# Fitting a minibinder to 30S ribosomal protein S1

On a loop of 30S ribosomal protein S1 sits a phenylalanine whose ring is surrounded by side chains from three helices of a 63-residue minibinder. Two more phenylalanines extend this aromatic patch, while another part of the site is rich in arginine. All structures and binding effects described here are computed rather than measured, so they may be mistaken.

Target sequence: MRVTGFDGADVLVRLLDGEGDAETGRIPRHEASMRRTEHPSELFEVGQELDAEEIGRWRGGRLHLSARACESPALRSFLLGFVPGQVVAGTVAAVQNFGVFVHVDGEPDGRCTGFIRVPDLTWGHIGHPSEVVEAGRPITAEVIVVDTRSGQVTLFLKRAPKARC

Starting binder: SPMEAAYNRMRSIFGDDIDDFLDQLPNEEQFERLIDKFMRAFGVDRETAEEAFEELREFFKRQ

The predicted pose of the binder on its target:
Amino acid sequence: MRVTGFDGADVLVRLLDGEGDAETGRIPRHEASMRRTEHPSELFEVGQELDAEEIGRWRGGRLHLSARACESPALRSFLLGFVPGQVVAGTVAAVQNFGVFVHVDGEPDGRCTGFIRVPDLTWGHIGHPSEVVEAGRPITAEVIVVDTRSGQVTLFLKRAPKARC
Amino acid sequence: SPMEAAYNRMRSIFGDDIDDFLDQLPNEEQFERLIDKFMRAFGVDRETAEEAFEELREFFKRQ
Repeated sequence: MRVTGFDGADVLVRLLDGEGDAETGRIPRHEASMRRTEHPSELFEVGQELDAEEIGRWRGGRLHLSARACESPALRSFLLGFVPGQVVAGTVAAVQNFGVFVHVDGEPDGRCTGFIRVPDLTWGHIGHPSEVVEAGRPITAEVIVVDTRSGQVTLFLKRAPKARC
Repeated sequence: SPMEAAYNRMRSIFGDDIDDFLDQLPNEEQFERLIDKFMRAFGVDRETAEEAFEELREFFKRQ
């Protein structure tokens, strides 16, 4: 698709693969790039071609898209290789009070693609994720959802953590 | 980095609101909506959500 302009911080685009009908779409500011910028005009020029993933249609039928979902072909290809229910291996990257970040085996260099929500760490209730895992720990987990827009997979830790023998 | 991953997950949840909150402190109404969304998205209690948001703001202030 091709950039046609900006509306505030939104990027306006025209779809190139239409049958002579120039459908327009909108890339919200938060969907322009994985990187934070003050304005998307720092990243895009009018007339520039780019790849984007359809998010959906909002009220009024306006097409909304994500450019960040396509910004890194290597990351996108890695993520799209997963299916929900698949068991994957990784290493705990960080333990936060709101969740656990995981380096999923095979992820592109410099990425952190795995995330486990607090309720998904064990079947029971816990006070803090450090009760179950610690940074550097090898784990296996089940893919719940693949999210090309955030660049991550949401994981469910199996009933028991990987054994600590 | 994990904090960059957290930021991009937050952008999926909050949309443009997260970037506005990083630029300016939210008012009480904005803050309550942000914390409520955080609690629901991450499955955590209010105290955890408030602490996590404060940590994210501190991290990105260094940018």

That loop residue is the target's F98, and its companions are F101 and F115. The binder's helix 1 runs from these rings to the target's H30, M34 and R68. Helix 2 presents acidic side chains to the target's R36, while helices 3 and 4 close around F98. Each variant is made from the running best, initially the starting binder, and compared with it.

## Around the arginines and the aromatic loop

The first variant, L22→V in helix 2, is predicted to be neutral. Leucine rests against the target's R36, and the shorter valine still reaches it. The running best keeps its leucine.

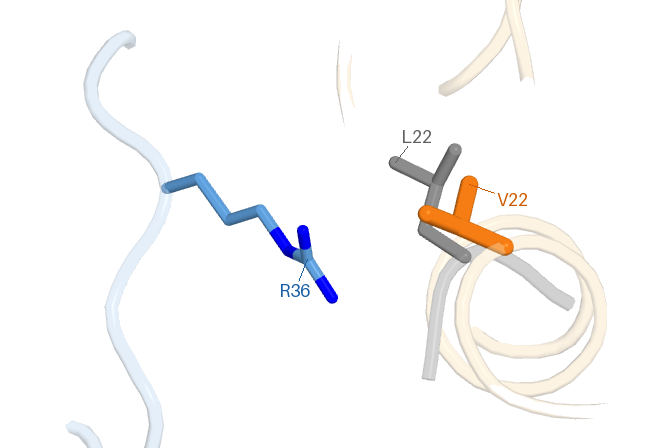
Binder substitution L22→V beside the target's R36, with the old side chain in gray, the new one in orange and the target in blue. Only one of the repeated predictions is pictured each time, with dashes for its possible hydrogen bonds; some don't hold up in repeat predictions, and the text doesn't count them.

In helix 3, A41→S is expected to leave affinity about the same. The alanine's backbone hydrogen-bonds to the target's R117, whereas serine only grazes that residue. This bond seems to contribute little, and the substitution is not kept.

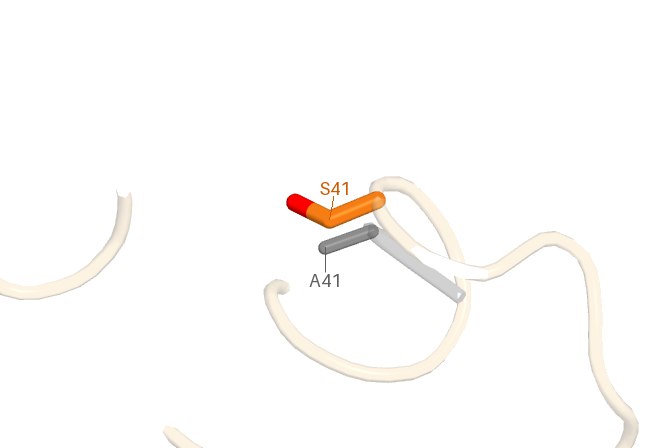
Binder substitution A41→S, with no target residue near enough to be drawn.

Combining L22→F in helix 2 with A52→M in helix 4 is predicted to destabilize the complex. The new phenylalanine loses touch with the target's R36. Methionine still meets the target's F98, but the binder's F38 no longer does. Crowding around the ring is plausible, though either substitution could be responsible, and both are dropped.

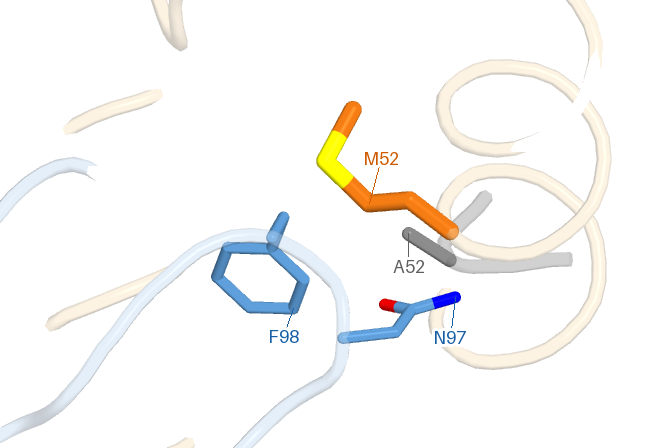
Binder substitution A52→M with the target's N97 and F98.

With D16→E in helix 2, the binder is about as likely to bind, by the model. Aspartate makes several hydrogen bonds to the target's H30 but lies near the target's negatively charged D10. Glutamate escapes that repulsion and keeps only its backbone bond to H30, so gain and loss may cancel. D16 stays.

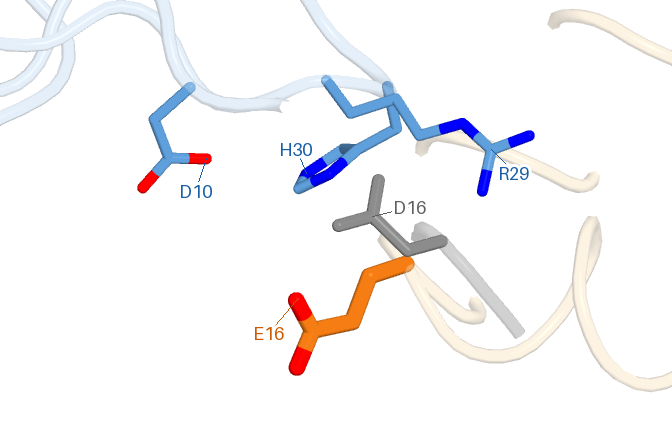
Binder substitution D16→E with the target's D10, R29 and H30.

Enlarging a ring in helix 1 through Y7→W has no clear effect on predicted affinity. Tyrosine lies against the target's R36, while tryptophan finds no lasting partner. The binder's N8 also loses hydrogen bonds to the target's M34 and R68, and its R11 loses one to the target's H30. The contacts do not explain why this is tolerated. Tyrosine remains.

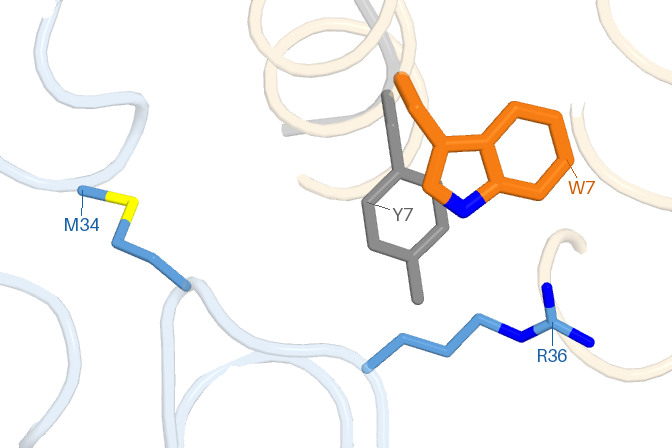
Binder substitution Y7→W with the target's M34 and R36.

D19→L removes a charge from helix 2 and is predicted to be neutral. The aspartate's salt bridge and backbone hydrogen bond to the target's R36 give way to leucine packing against the target's R29 and H30, and the binder's N8 loses a bond to the target's R68. The new packing may offset these losses, but the running best is unchanged.

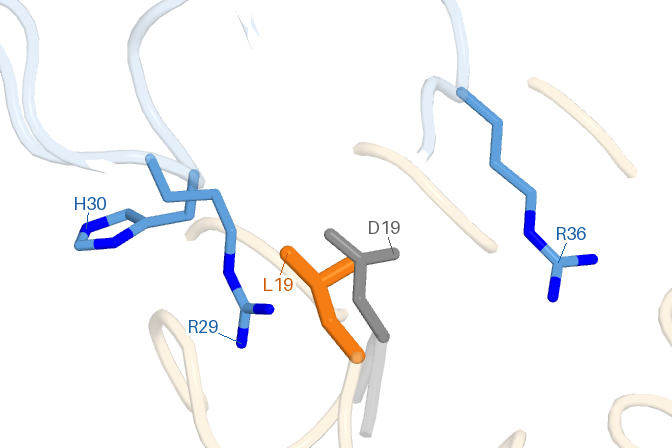
Binder substitution D19→L with the target's R29, H30 and R36.

One turn along, D23→E is expected to make neither a stronger nor a weaker binder. Both acids form a salt bridge with the target's R36, which probably explains the tie, although the binder's D19 loses its backbone bond to that arginine. Aspartate is retained.

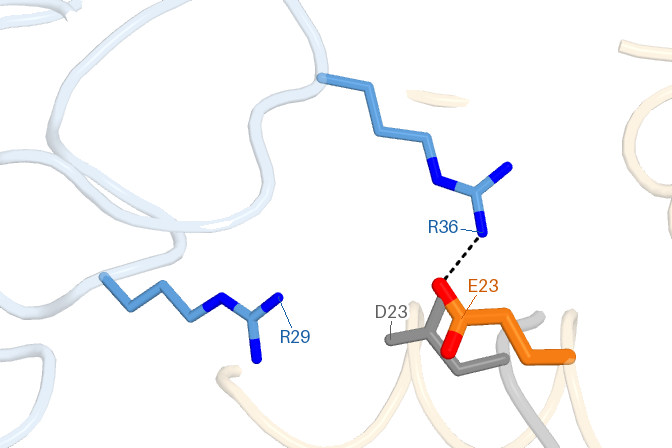
Binder substitution D23→E with the target's R29 and R36.

## The target's strands and the H30 helix

Together, R9→L in helix 1 and E55→D in helix 4 leave the predicted stability of the complex about level. Arginine lies against the target's F115 and Q152 and hydrogen-bonds to Q152 and T154, whereas leucine keeps only the F115 contact. Position 55 gives up a glancing touch with the target's Q96. Elsewhere, the binder's P2 and M10 reach the target's A93 and F98, respectively, and its A5 loses a backbone bond to Q152. Neither substitution is adopted.

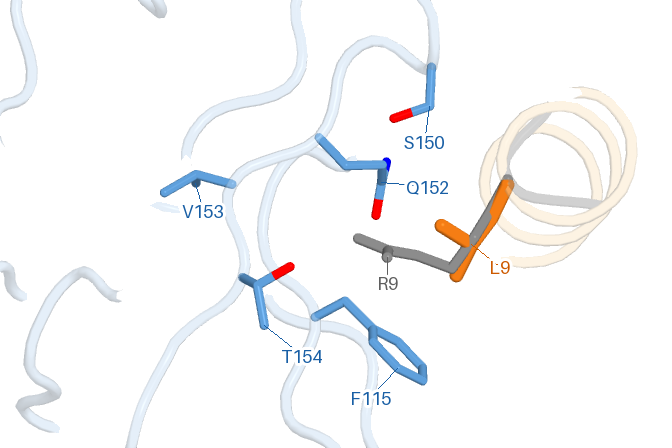
Binder substitution R9→L with the target's F115, Q152 and T154.

The model finds binding no more or less likely with D16→P. Proline leans on the target's H30 in place of the aspartate's hydrogen bonds and brings no charge near the target's D10. The position appears permissive, and aspartate stays.

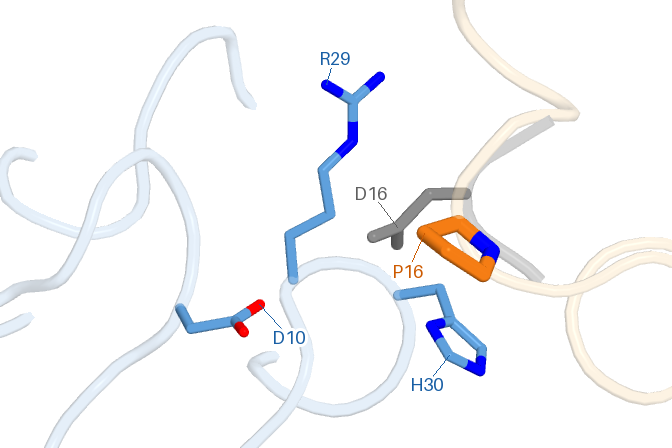
Binder substitution D16→P with the target's D10, R29 and H30.

R9→I is expected to enhance affinity, and this variant becomes the running best. Isoleucine gives up the arginine's hydrogen bonds but touches the target's F101 as well as F115 and Q152. The binder's A5 again loses its backbone bond to Q152. A nonpolar side chain suits these aromatic rings, yet the earlier leucine variant brings no gain, so isoleucine's shape, branched close to the backbone, may matter too.

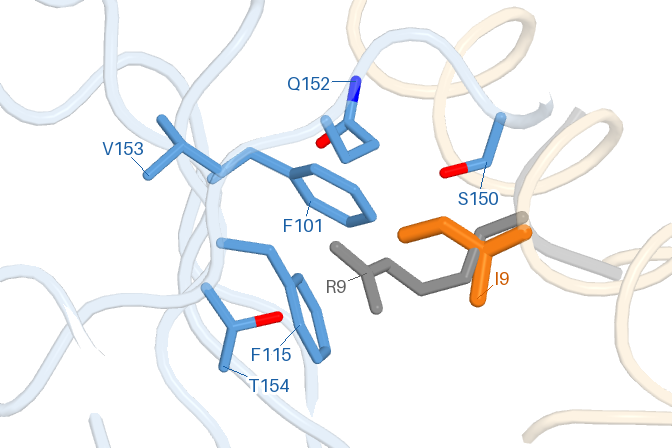
Binder substitution R9→I with the target's F101, F115, Q152 and T154.

Pairing P2→I with I9→L in helix 1 is expected to give a weaker binder. Isoleucine at position 2 keeps the proline's contacts with the target's A94 and F101 and adds A93 and C112, while the binder's S1 gains a backbone bond to the target's G110. Leucine at position 9 touches the same residues as isoleucine. The contacts do not account for the decline, and neither substitution can be singled out. P2 and I9 stay.

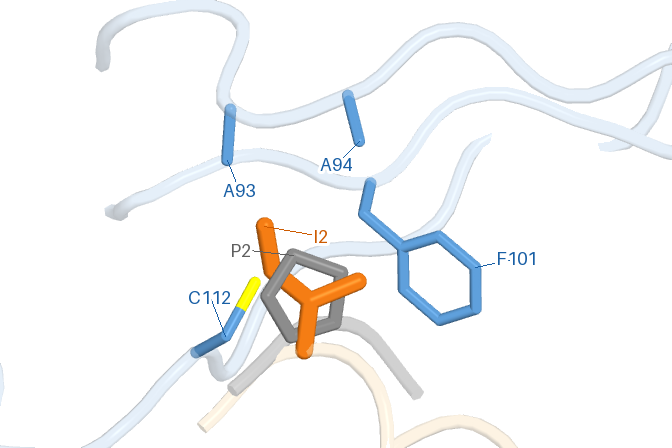
Binder substitution P2→I with the target's A93, A94, F101 and C112.

## Helix 1 and the acidic face of helix 2

A variant carrying N8→F in helix 1 and R40→Q in helix 3 is predicted to be deleterious. Asparagine hydrogen-bonds to the target's R68 and M34 backbone, while phenylalanine merely rests on M34. The binder's Y7, R11 and S12 also lose contacts with the target's R36, R29 and R68, respectively. Position 40 sheds only a faint contact with the target's R117. The disrupted polar network is the likelier cause, though it is not tested separately, and the pair is discarded.

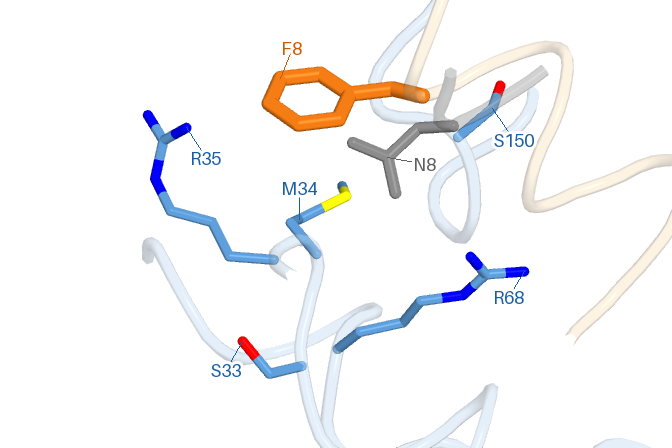
Binder substitution N8→F with the target's M34, R68 and S150.

D23→E, now alongside I9, is again predicted to be neutral. The salt bridge to the target's R36 survives the longer side chain, and the running best stands.

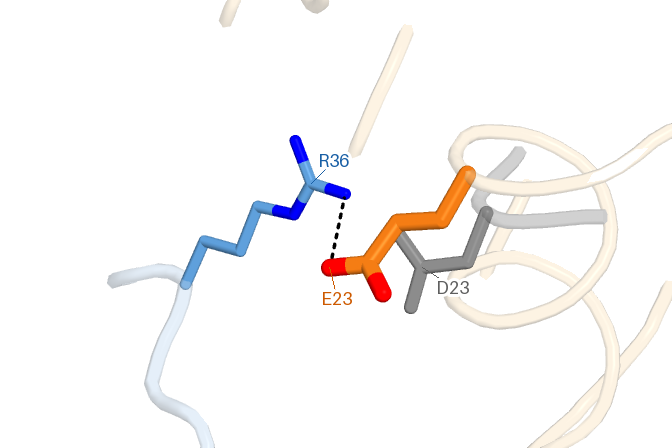
Binder substitution D23→E with the target's R36.

Near the start of helix 1, A5→P is predicted to stabilize the complex and is carried forward. Like alanine, proline sits against the target's F101. Around it, the binder's M3 and A6 pick up contact with the target's F98, and its S12 gains a hydrogen bond to the target's D147. The binder's R11 is no longer close to the target's like-charged R68, although its D19 loses a salt bridge to the target's R29. Proline restricts the backbone and can fit in a helix's first turn, so it may adjust how the whole helix sits.

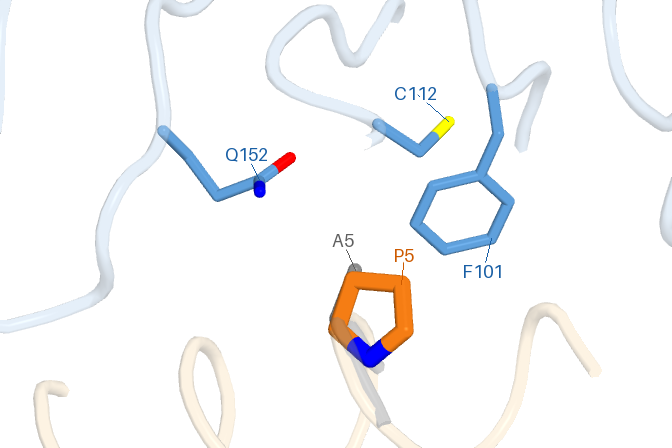
Binder substitution A5→P with the target's F101, C112 and Q152.

Adding M10→F and S12→T to the same helix makes the design more likely to bind, by the model, and both join the running best. Methionine has no consistent target partner, whereas phenylalanine reaches the target's F98. Threonine preserves the serine's hydrogen bonds to the target's R68 and D147. Packing between the rings is an attractive explanation, but the gain belongs to the pair.

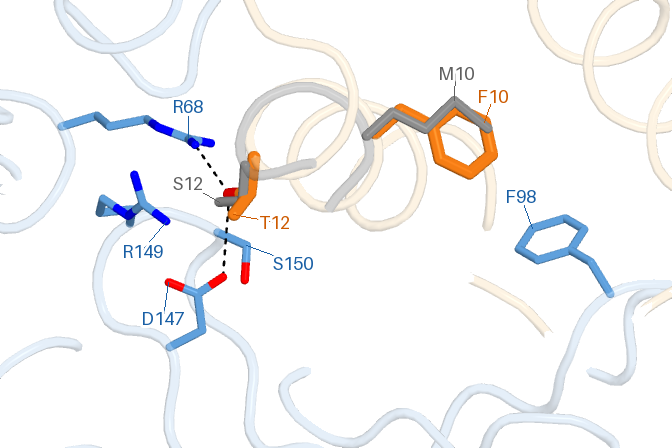
Binder substitutions M10→F and S12→T with the target's R68, F98 and D147.

In helix 2, D19→L with D23→E is expected to reduce affinity sharply. In the running best, both aspartates form salt bridges with the target's R36, and D23 also pairs with the target's R29. All these bridges disappear: leucine keeps only the packing against R29, and glutamate scarcely reaches it. New contacts from the binder's V44 and Q63 to the target's F98 and R36 apparently cannot compensate, and the variant is rejected.

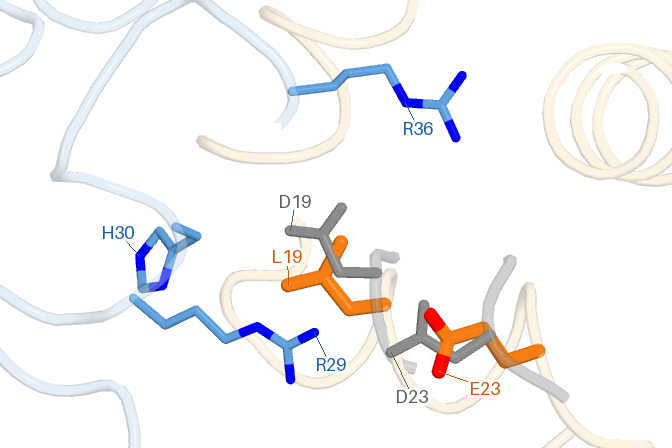
Binder substitutions D19→L and D23→E with the target's R29, H30 and R36.

On its own, D19→L is also predicted to be strongly deleterious, so it suffices for a large loss. The salt bridge from position 19 to the target's R36 goes. As in the paired variant, the binder's M3 leaves the target's F98, its N8 loses bonds to the target's M34 and R68, and its R11 approaches that same arginine.

This substitution is predicted to be neutral in the starting binder, where leucine also reaches the target's H30. Perhaps the remodelled interface depends more on the aspartate to hold its position, though the contacts do not settle this. D19 stays.

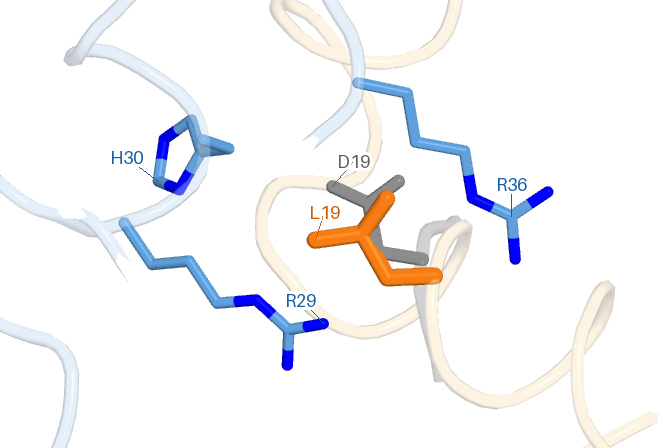
Binder substitution D19→L with the target's R29, H30 and R36.

For A41→V in helix 3, the prediction is little change in affinity. The hydrogen bond to the target's R117 comes from the binder's backbone and persists with valine, whose extra bulk finds no new partner. Alanine is kept.

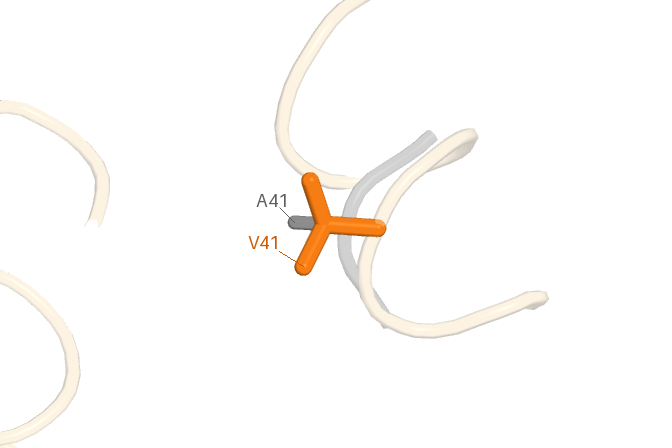
Binder substitution A41→V, with no target residue close enough to appear.

## The whole interface

The best design overall carries A5→P, R9→I, M10→F and S12→T, all in helix 1. It is expected to be a much stronger binder than the starting design, and its interface is modelled with confidence.

Final binder: SPMEPAYNIFRTIFGDDIDDFLDQLPNEEQFERLIDKFMRAFGVDRETAEEAFEELREFFKRQ

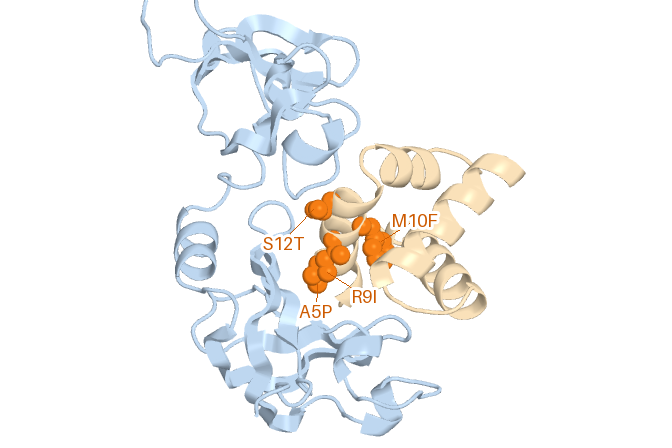
The final complex, with the target in pale blue, the binder in pale orange and the side chains that differ from the start as orange spheres.

Over the target's aromatic patch, the predictions favor closely fitting nonpolar side chains. That means proline at binder position 5 against the target's F101, and isoleucine at position 9 against F101 and F115. Phenylalanine at position 10, favored together with threonine at 12, joins the binder's A6, F38, F42 and A52 around the target's F98.

On the arginine-rich side, the favored design is polar. Its N8 and T12 hydrogen-bond to the target's R68, and its R11 bonds to the target backbone around H30. Aspartate at position 19 pairs with the target's R36, as does either acid at position 23. Binder positions 16 and 41 tolerate the alternatives tried.

The predictions argue most strongly against leucine at position 19 once helix 1 is remodelled. They also disfavor the pairs L22→F with A52→M, P2→I with I9→L, and N8→F with R40→Q. Extra contacts alone do not ensure better predicted affinity, and a substitution tolerated in one design needs checking again in the next.